The target is a copper chaperone from a Nitrospirota bacterium, possibly just one domain of the protein. Its binding site, built from helices and neighbouring loops, poses a mixed chemical problem: hydrophobic side chains lie among arginines, histidines and exposed backbone. A binder has to cover the oily parts without leaving the polar ones short of partners or water. Here the binder is a nanobody, and each mutant is compared with the parent sequence, meaning the best design up to that point. All structures and effects come from computation, and none has been measured.

Target sequence: MKEDTLKIEGLHCGHCTALVKRSLEITKGVESAEVTLKSVKVAYDENLASREDLEAAITRFGYKVTSRRGHEPI

Starting nanobody: QVQLQESGGGLVQAGGSLRLSCAASGNTSSIPIMGWYRQAPGKEREFVAGILDDGLPAYADSVKGRFTISRDNAKNTVYLQMNSLKPEDTAVYYCAVDLRPSRSLRGVPVYWGQGTQVTVSS

Folding the sequences together gives this model.
Amino acid sequence: MKEDTLKIEGLHCGHCTALVKRSLEITKGVESAEVTLKSVKVAYDENLASREDLEAAITRFGYKVTSRRGHEPI
Amino acid sequence: QVQLQESGGGLVQAGGSLRLSCAASGNTSSIPIMGWYRQAPGKEREFVAGILDDGLPAYADSVKGRFTISRDNAKNTVYLQMNSLKPEDTAVYYCAVDLRPSRSLRGVPVYWGQGTQVTVSS
Repeated sequence: MKEDTLKIEGLHCGHCTALVKRSLEITKGVESAEVTLKSVKVAYDENLASREDLEAAITRFGYKVTSRRGHEPI
Repeated sequence: QVQLQESGGGLVQAGGSLRLSCAASGNTSSIPIMGWYRQAPGKEREFVAGILDDGLPAYADSVKGRFTISRDNAKNTVYLQMNSLKPEDTAVYYCAVDLRPSRSLRGVPVYWGQGTQVTVSS
């Protein structure tokens, strides 16, 4: 069981954070998620969910994950 | 497998209204999240609106106050009421649904519709 905090930016809507939270909660291997306008704190089983899976659950709603700024997508 | 059938697109003058529908069929038990996305020529697909299975809606800032998302859980159908349409709303609109992941796959399976064209003339 692992816990990560991801920095995010983009959407400025509290209900959008609820969508992200729900998306993370239904992701296989995710135990819990706390979502704010600026961050996601997620507890998950790293054998069942990858960092890619967590980021996809966030970015589909217009948020960006800034803690993974690099040349290549995840 | 899930099949999504979108309808309701078309040509409308600025200030007009359209209502999009998307029915999900196939292996569709409870669908946690349904939503609408759009892609204009030369742009990336962007989120428009989403709605949880308990009915909580969320909207992109560009459409808030003009668009209303709703869903009928008995029919596994999501709707997008689009009012006060502007030329910049012109795009292909895609329905998307999130299903619970299978026991052997990672992530959340997202299924996409074929898209329906919405054109808003000035």

Residues are numbered sequentially along each chain, without an antibody numbering scheme.

## Positions 98 and 105

What happens when the nanobody's CDR3 takes D98F and L105E together? Computed binding goes up, and this mutant becomes the parent sequence. D98 forms a salt bridge with the target's R60, whereas F98 packs against both R60 and F61. An aromatic ring can lie along an arginine and against another ring, which may repay the lost charge pair. Position 105 only grazes the target's K28 before and after. New contacts also appear elsewhere, and this pairing cannot assign the gain to either mutation.

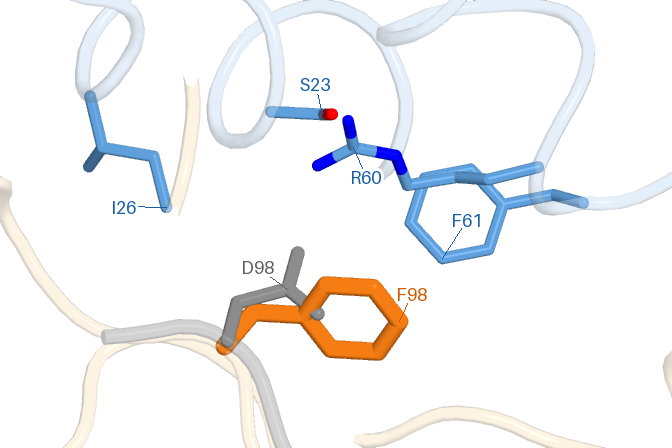
D98F beside the target's S23, I26, R60 and F61, with the old side chain gray, the new one orange and target residues blue. Here and below, any dashes link polar atoms that lie close in one sampled model; the text counts only contacts that most of the models share.

## Position 106

Can tyrosine stand in for a CDR3 arginine, as R106Y? Computed binding goes down, so R106 stays. The arginine makes a hydrogen bond to the backbone of the target's L48 and a salt bridge to the target's D53, while tyrosine only packs on L48. The nanobody's S102 and G107 also lose backbone hydrogen bonds to the target's K28. These polar losses may contribute in this parent sequence.

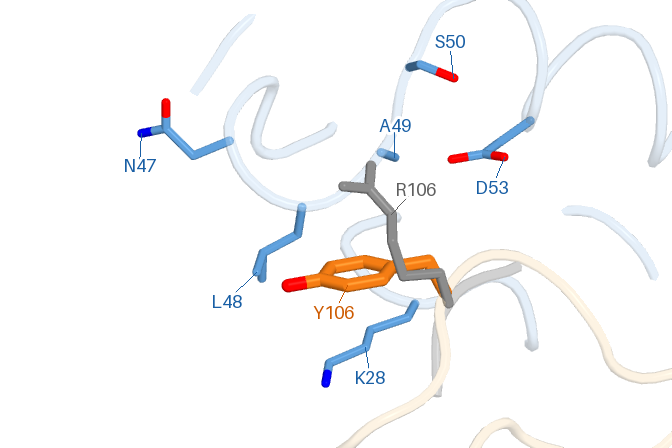
R106Y with the target's K28, L48 and D53.

## Position 32

How does P32I in CDR1 fare? Computed binding drops sharply, and the proline is kept. Both side chains pack on the target's R22 and I26, but the neighbouring nanobody residue I33 loses R22 and gains F61, and the nanobody's L56 and R100 each lose a packing contact. Proline restricts the backbone, so it may be holding CDR1 in a shape that suits the surface.

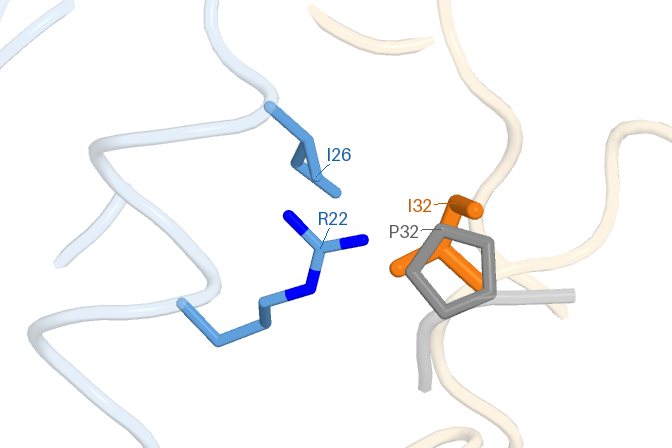
P32I next to the target's R22 and I26.

## Position 52

Does it matter if a CDR2 leucine becomes its isomer, through L52I? Computed binding rises steeply, making this the new parent sequence. Either residue packs on the target's A18, L19 and R22. Elsewhere, the nanobody's I33 gains contact with the target's I26, and its P57 loses a backbone hydrogen bond to H15. These shifts hardly explain so large a gain. Isoleucine branches closer to the backbone and may fit this stretch of helix more snugly.

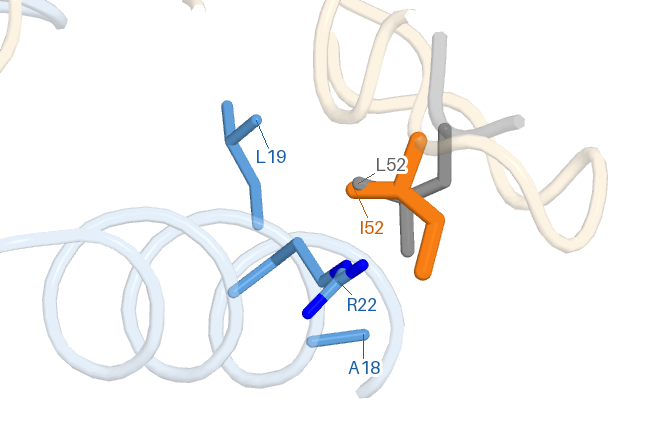
L52I against the target's A18, L19 and R22.

## Positions 56 and 57

What do L56I and P57F do further along CDR2? Together they send computed binding far down, and neither is kept. I56 adds the target's A18 to the H15 contact that leucine makes, while F57 replaces proline's packing on H15 with a backbone hydrogen bond. However, the nanobody's I52 loses A18 and its I33 loses L19. The pair may disturb the packing along the helix, though their separate roles are unknown.

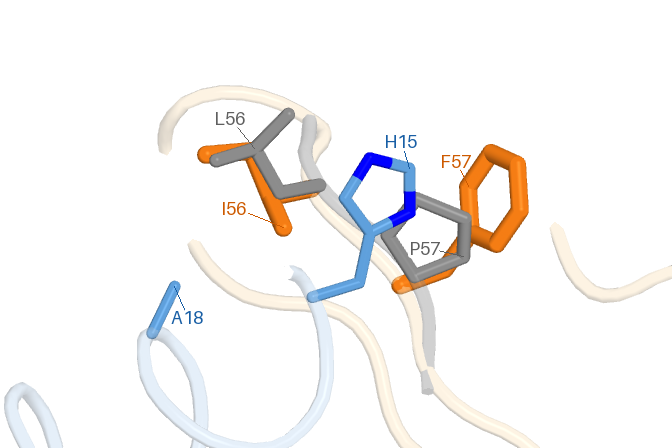
L56I and P57F near the target's H15 and A18.

## Position 102

Is there an effect from adding a methyl group in CDR3, with S102T? Computed binding holds steady, and the parent sequence stands. Serine and threonine both use their backbone to make a hydrogen bond with the target's K28, which probably explains why the side chain matters little.

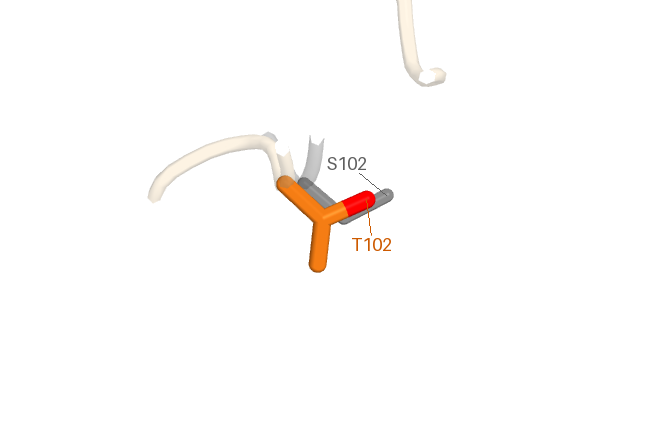
S102T, with no target residue close enough to be drawn.

## Positions 53 and 56

What follows from D53P and L56R in the nanobody's CDR2? Computed binding falls, and both are discarded. The nanobody's D53 forms a salt bridge with the target's R22, which proline scarcely reaches. R56 keeps the packing on the target's H15 and adds A18. Losing the charge pair is a plausible cost, but a stiffer loop or the new positive charge could also contribute.

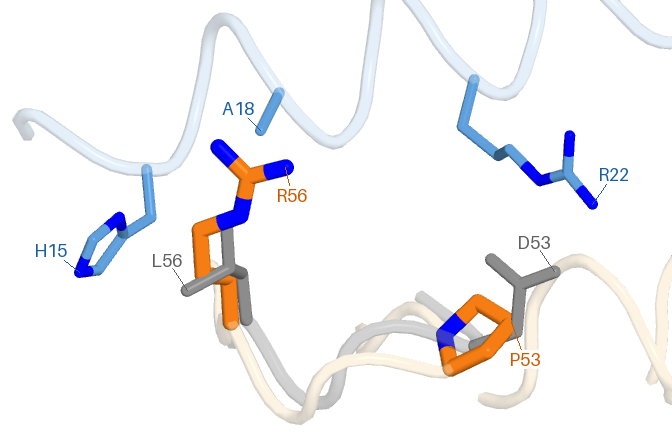
L56R and D53P with the target's H15, A18 and R22.

## Positions 32 and 52

How does the interface respond to P32E in CDR1 combined with I52H in CDR2? Computed binding plunges, and the parent sequence is retained. In the parent, P32 packs on the target's R22 and I26, and I52 on A18, L19 and R22. The mutant cannot be placed on the target reliably, so its contacts are unknown. Polar groups may be poorly suited to these packing sites, but either mutation could be responsible.

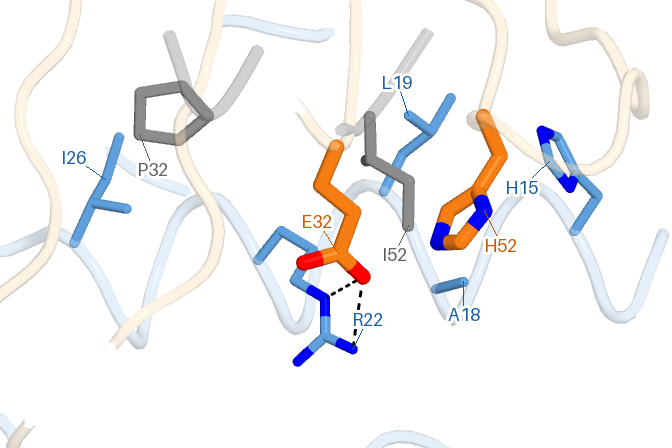
I52H and P32E with the target's H15, A18, L19, R22 and I26.

## Position 106 again

What does R106Y do now that the parent sequence carries I52? This time computed binding is about level, and the arginine remains. Its salt bridge to the target's D53 gives way to a faint tyrosine contact with L48, and the nanobody's S102 and G107 again lose their hydrogen bonds to K28. Similar losses thus accompany different outcomes, which suggests that these bonds are not essential in every background.

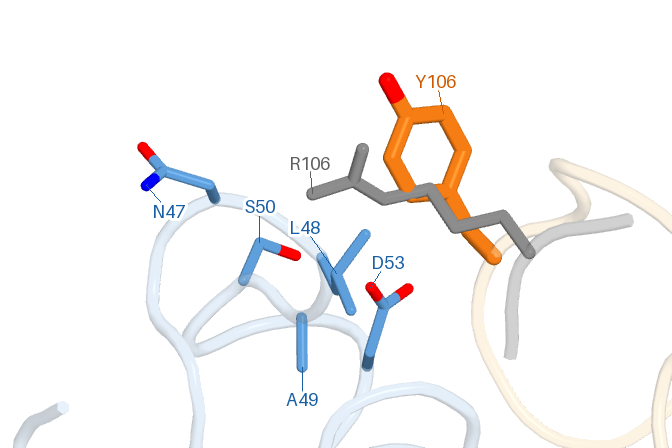
R106Y beside the target's L48, S50 and D53.

## Position 98

What if F98A trims the CDR3 ring to a methyl group? The result is a large fall in computed binding, so F98 stays. Phenylalanine packs on the target's R60 and F61, whereas alanine meets neither and only brushes I26. The nanobody's I33 also loses L19, and its G107 loses a backbone bond to K28. This single mutation shows that the ring matters in the model, probably by filling space against R60 and F61.

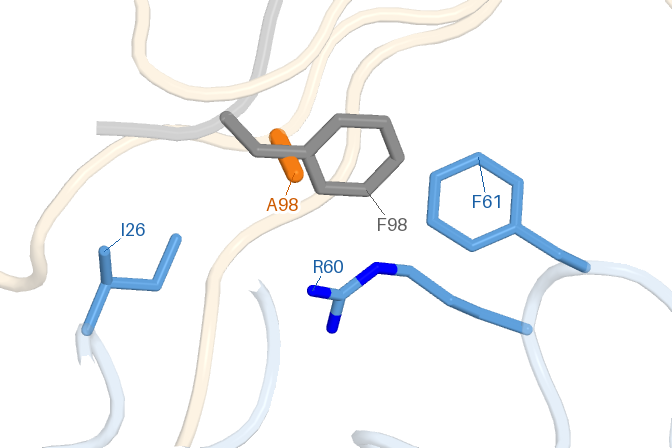
F98A with the target's I26, R60 and F61.

## Position 105

Does shortening a CDR3 acid by E105D make a difference? Computed binding is essentially unchanged, and E105 is kept. Both acids sit at the fringe of the target's K28, so side-chain length seems unimportant here. The nanobody's framework residue Y37 stops packing on the target's R60 at no evident cost.

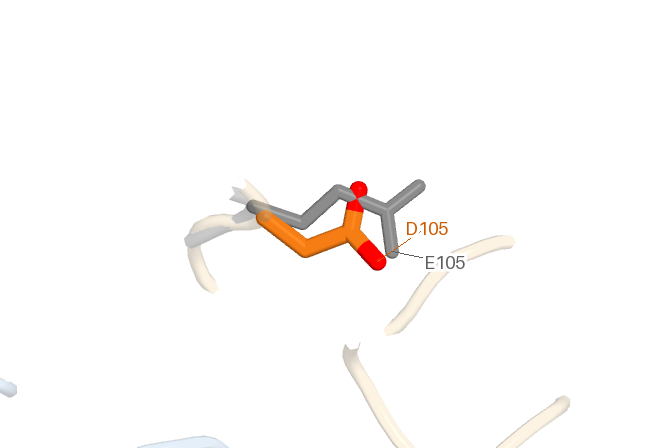
E105D, with no target residue near enough to show.

## Positions 52 and 99

What comes of pairing I52F in CDR2 with L99K in CDR3? Computed binding goes down a long way, and the mutant is dropped. F52 still packs on the target's L19 and R22 but loses A18, while position 99 goes from grazing I26 to having no stable contact. The nanobody's I33 and framework F47 both lose L19, and I33 loses R22, though its D54 gains a salt bridge to R22. The ring may crowd its neighbours off the helix, but this mutant alone cannot separate the two mutations.

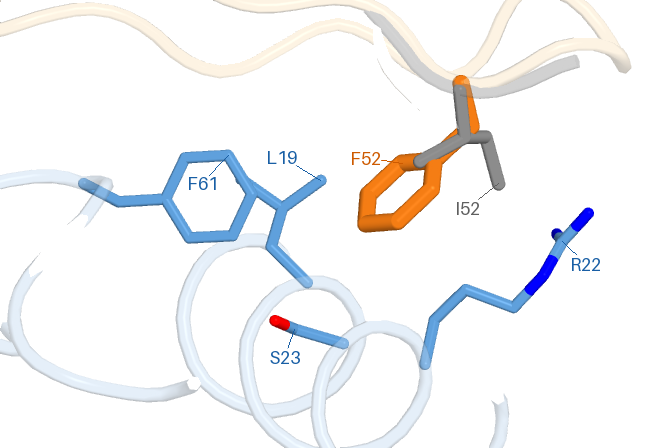
I52F by the target's L19, R22, S23 and F61, with the old binder laid onto the new pose.

## Position 109

How does P109E in CDR3 affect the design? Computed binding goes up, and the mutant takes over as the parent sequence. Neither residue has a stable contact with the target, and the only other change is that the nanobody's Y37 stops packing on R60. The contacts do not explain the gain, although altered loop shape or charge might.

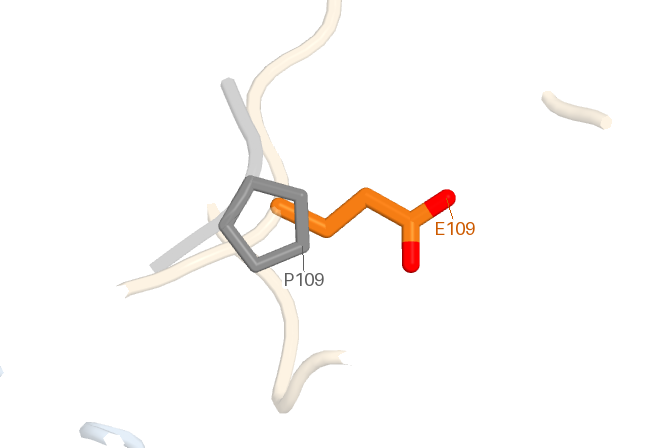
P109E, with no target residue close enough to appear.

## Positions 99 and 106

What is the effect of L99N together with R106K in CDR3? Computed binding stays about where it is, and neither is adopted. Position 99 just skims the target's I26 either way. Lysine gives up the arginine's bonds to the target's L48 and D53 and only grazes K28. The nanobody's R103 loses a backbone bond to K28, while its Y37 regains packing on R60. Once more, the arginine's contacts look dispensable in a design with I52.

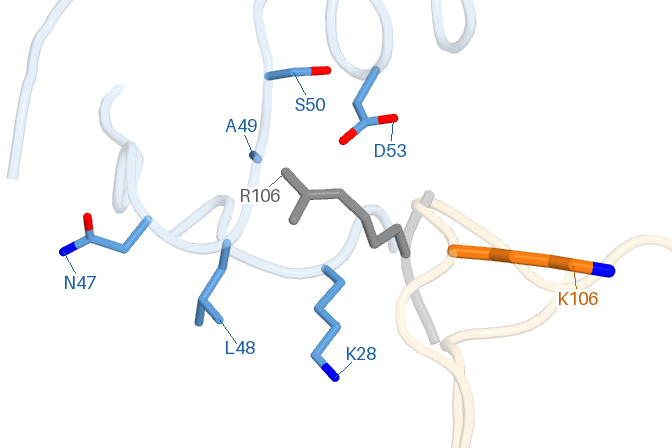
R106K with the target's K28, L48 and D53.

## Position 100

What happens when R100S shrinks another CDR3 arginine? There is no clear change in computed binding, so R100 remains. It packs on the target's I26 and makes a hydrogen bond to the backbone of E25, but also lies near the like charge of R22. Serine instead bonds to the backbone of I26. Lost packing and relieved repulsion may roughly cancel.

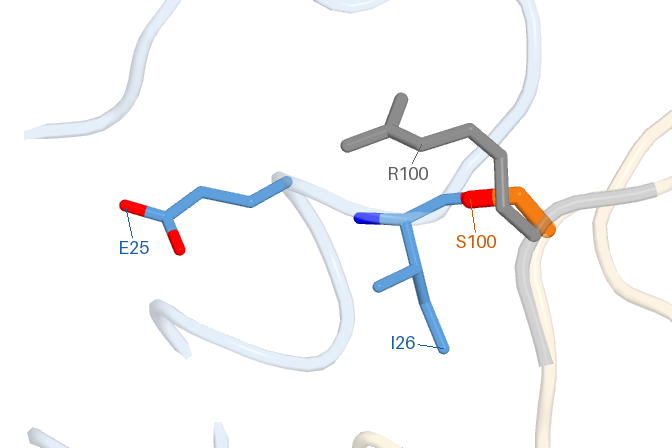
R100S next to the target's E25 and I26.

## Position 99

What does the CDR3 mutation L99K do alone? Computed binding barely moves, and L99 is retained. Lysine, like leucine, only brushes the target's I26. This points to I52F as the likelier cause of the earlier double mutant's decline, although the parent sequence has since gained E109.

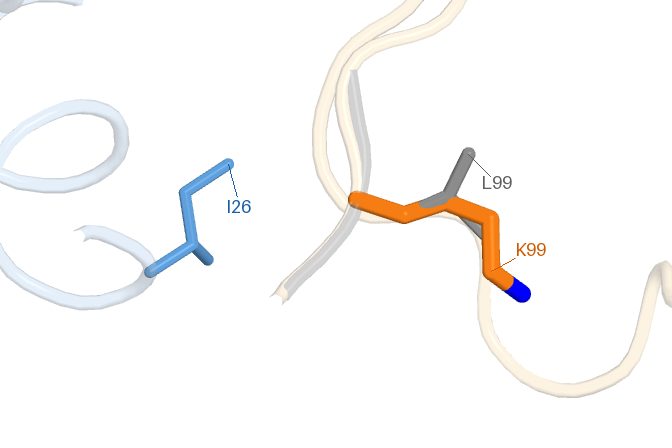
L99K near the target's I26.

## Position 57

How does swapping rigidity for flexibility in CDR2, with P57G, turn out? Computed binding is much the same, and the proline stays. Packing on the target's H15 is exchanged for a backbone hydrogen bond to it. The nanobody's L56 loses A18, and its framework residues D61 and K64 each lose a contact with the target's H12. This edge of the interface seems able to rearrange at little cost.

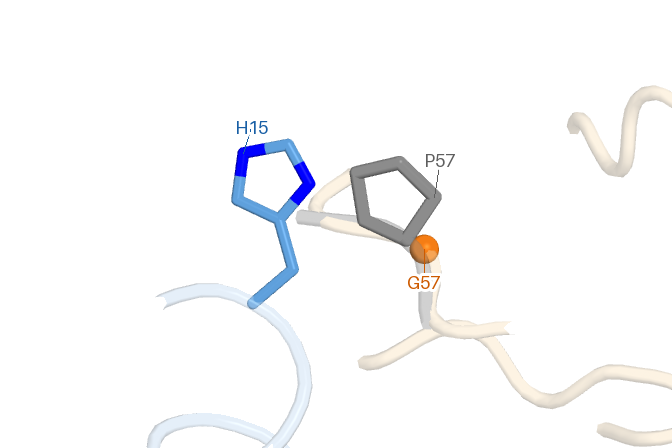
P57G beside the target's H15.

## Position 52 again

What does restoring the original CDR2 leucine, by I52L, do in the present parent sequence? Computed binding goes down, so I52 is kept. Both isomers again pack on the target's A18, L19 and R22. The nanobody's P57 trades packing on H15 for a backbone hydrogen bond, its L56 loses A18 and its D61 stops packing on H12. Isoleucine is now preferred in two backgrounds, which supports the inference that exact shape matters here.

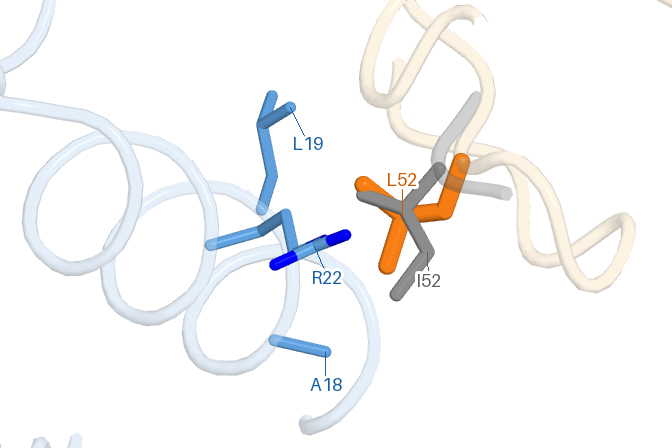
I52L against the target's A18, L19 and R22.

## The design and its target

The best design carries L52I, D98F, L105E and P109E. Its computed binding is far above that of the starting nanobody, and its interface is predicted with confidence.

Final nanobody: QVQLQESGGGLVQAGGSLRLSCAASGNTSSIPIMGWYRQAPGKEREFVAGIIDDGLPAYADSVKGRFTISRDNAKNTVYLQMNSLKPEDTAVYYCAVFLRPSRSERGVEVYWGQGTQVTVSS

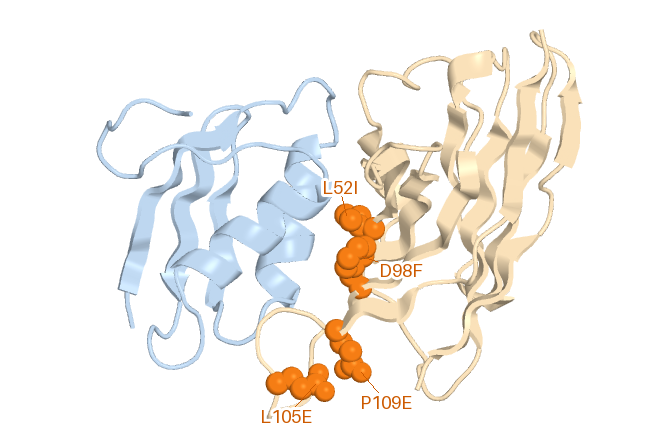
The whole final complex, with the target pale blue, the binder pale orange and side chains that differ from the start as orange spheres.

The predictions favor close hydrophobic packing on the target's helices. The nanobody's position 52 does best with isoleucine against A18, L19 and R22, position 98 with phenylalanine against R60 and F61, and position 32 with proline against R22 and I26. The nanobody's I33 and F47 also cover L19 and F61, though neither is mutated here. Its D53 pairs with the target's R22 and seems worth keeping, on the evidence of a double mutant only.

The edges are more forgiving. CDR3 meets the target's K28 largely through backbone hydrogen bonds, and nanobody positions 57, 99, 100, 102 and 105 each accept a substitution with little computed effect. R106 is the safer choice at its position, though its benefit depends on the background. Glutamate is favored over proline at 109, for reasons the contacts do not reveal.

The predictions argue against shrinking F98 to alanine, replacing P32, or returning to leucine at 52. With less certainty, since they appear only in double mutants, they also disfavor histidine or phenylalanine at 52 and the paired changes around 56. Above all, they favor side chains that fit the target's helices closely and leave the neighbouring packing on L19 intact.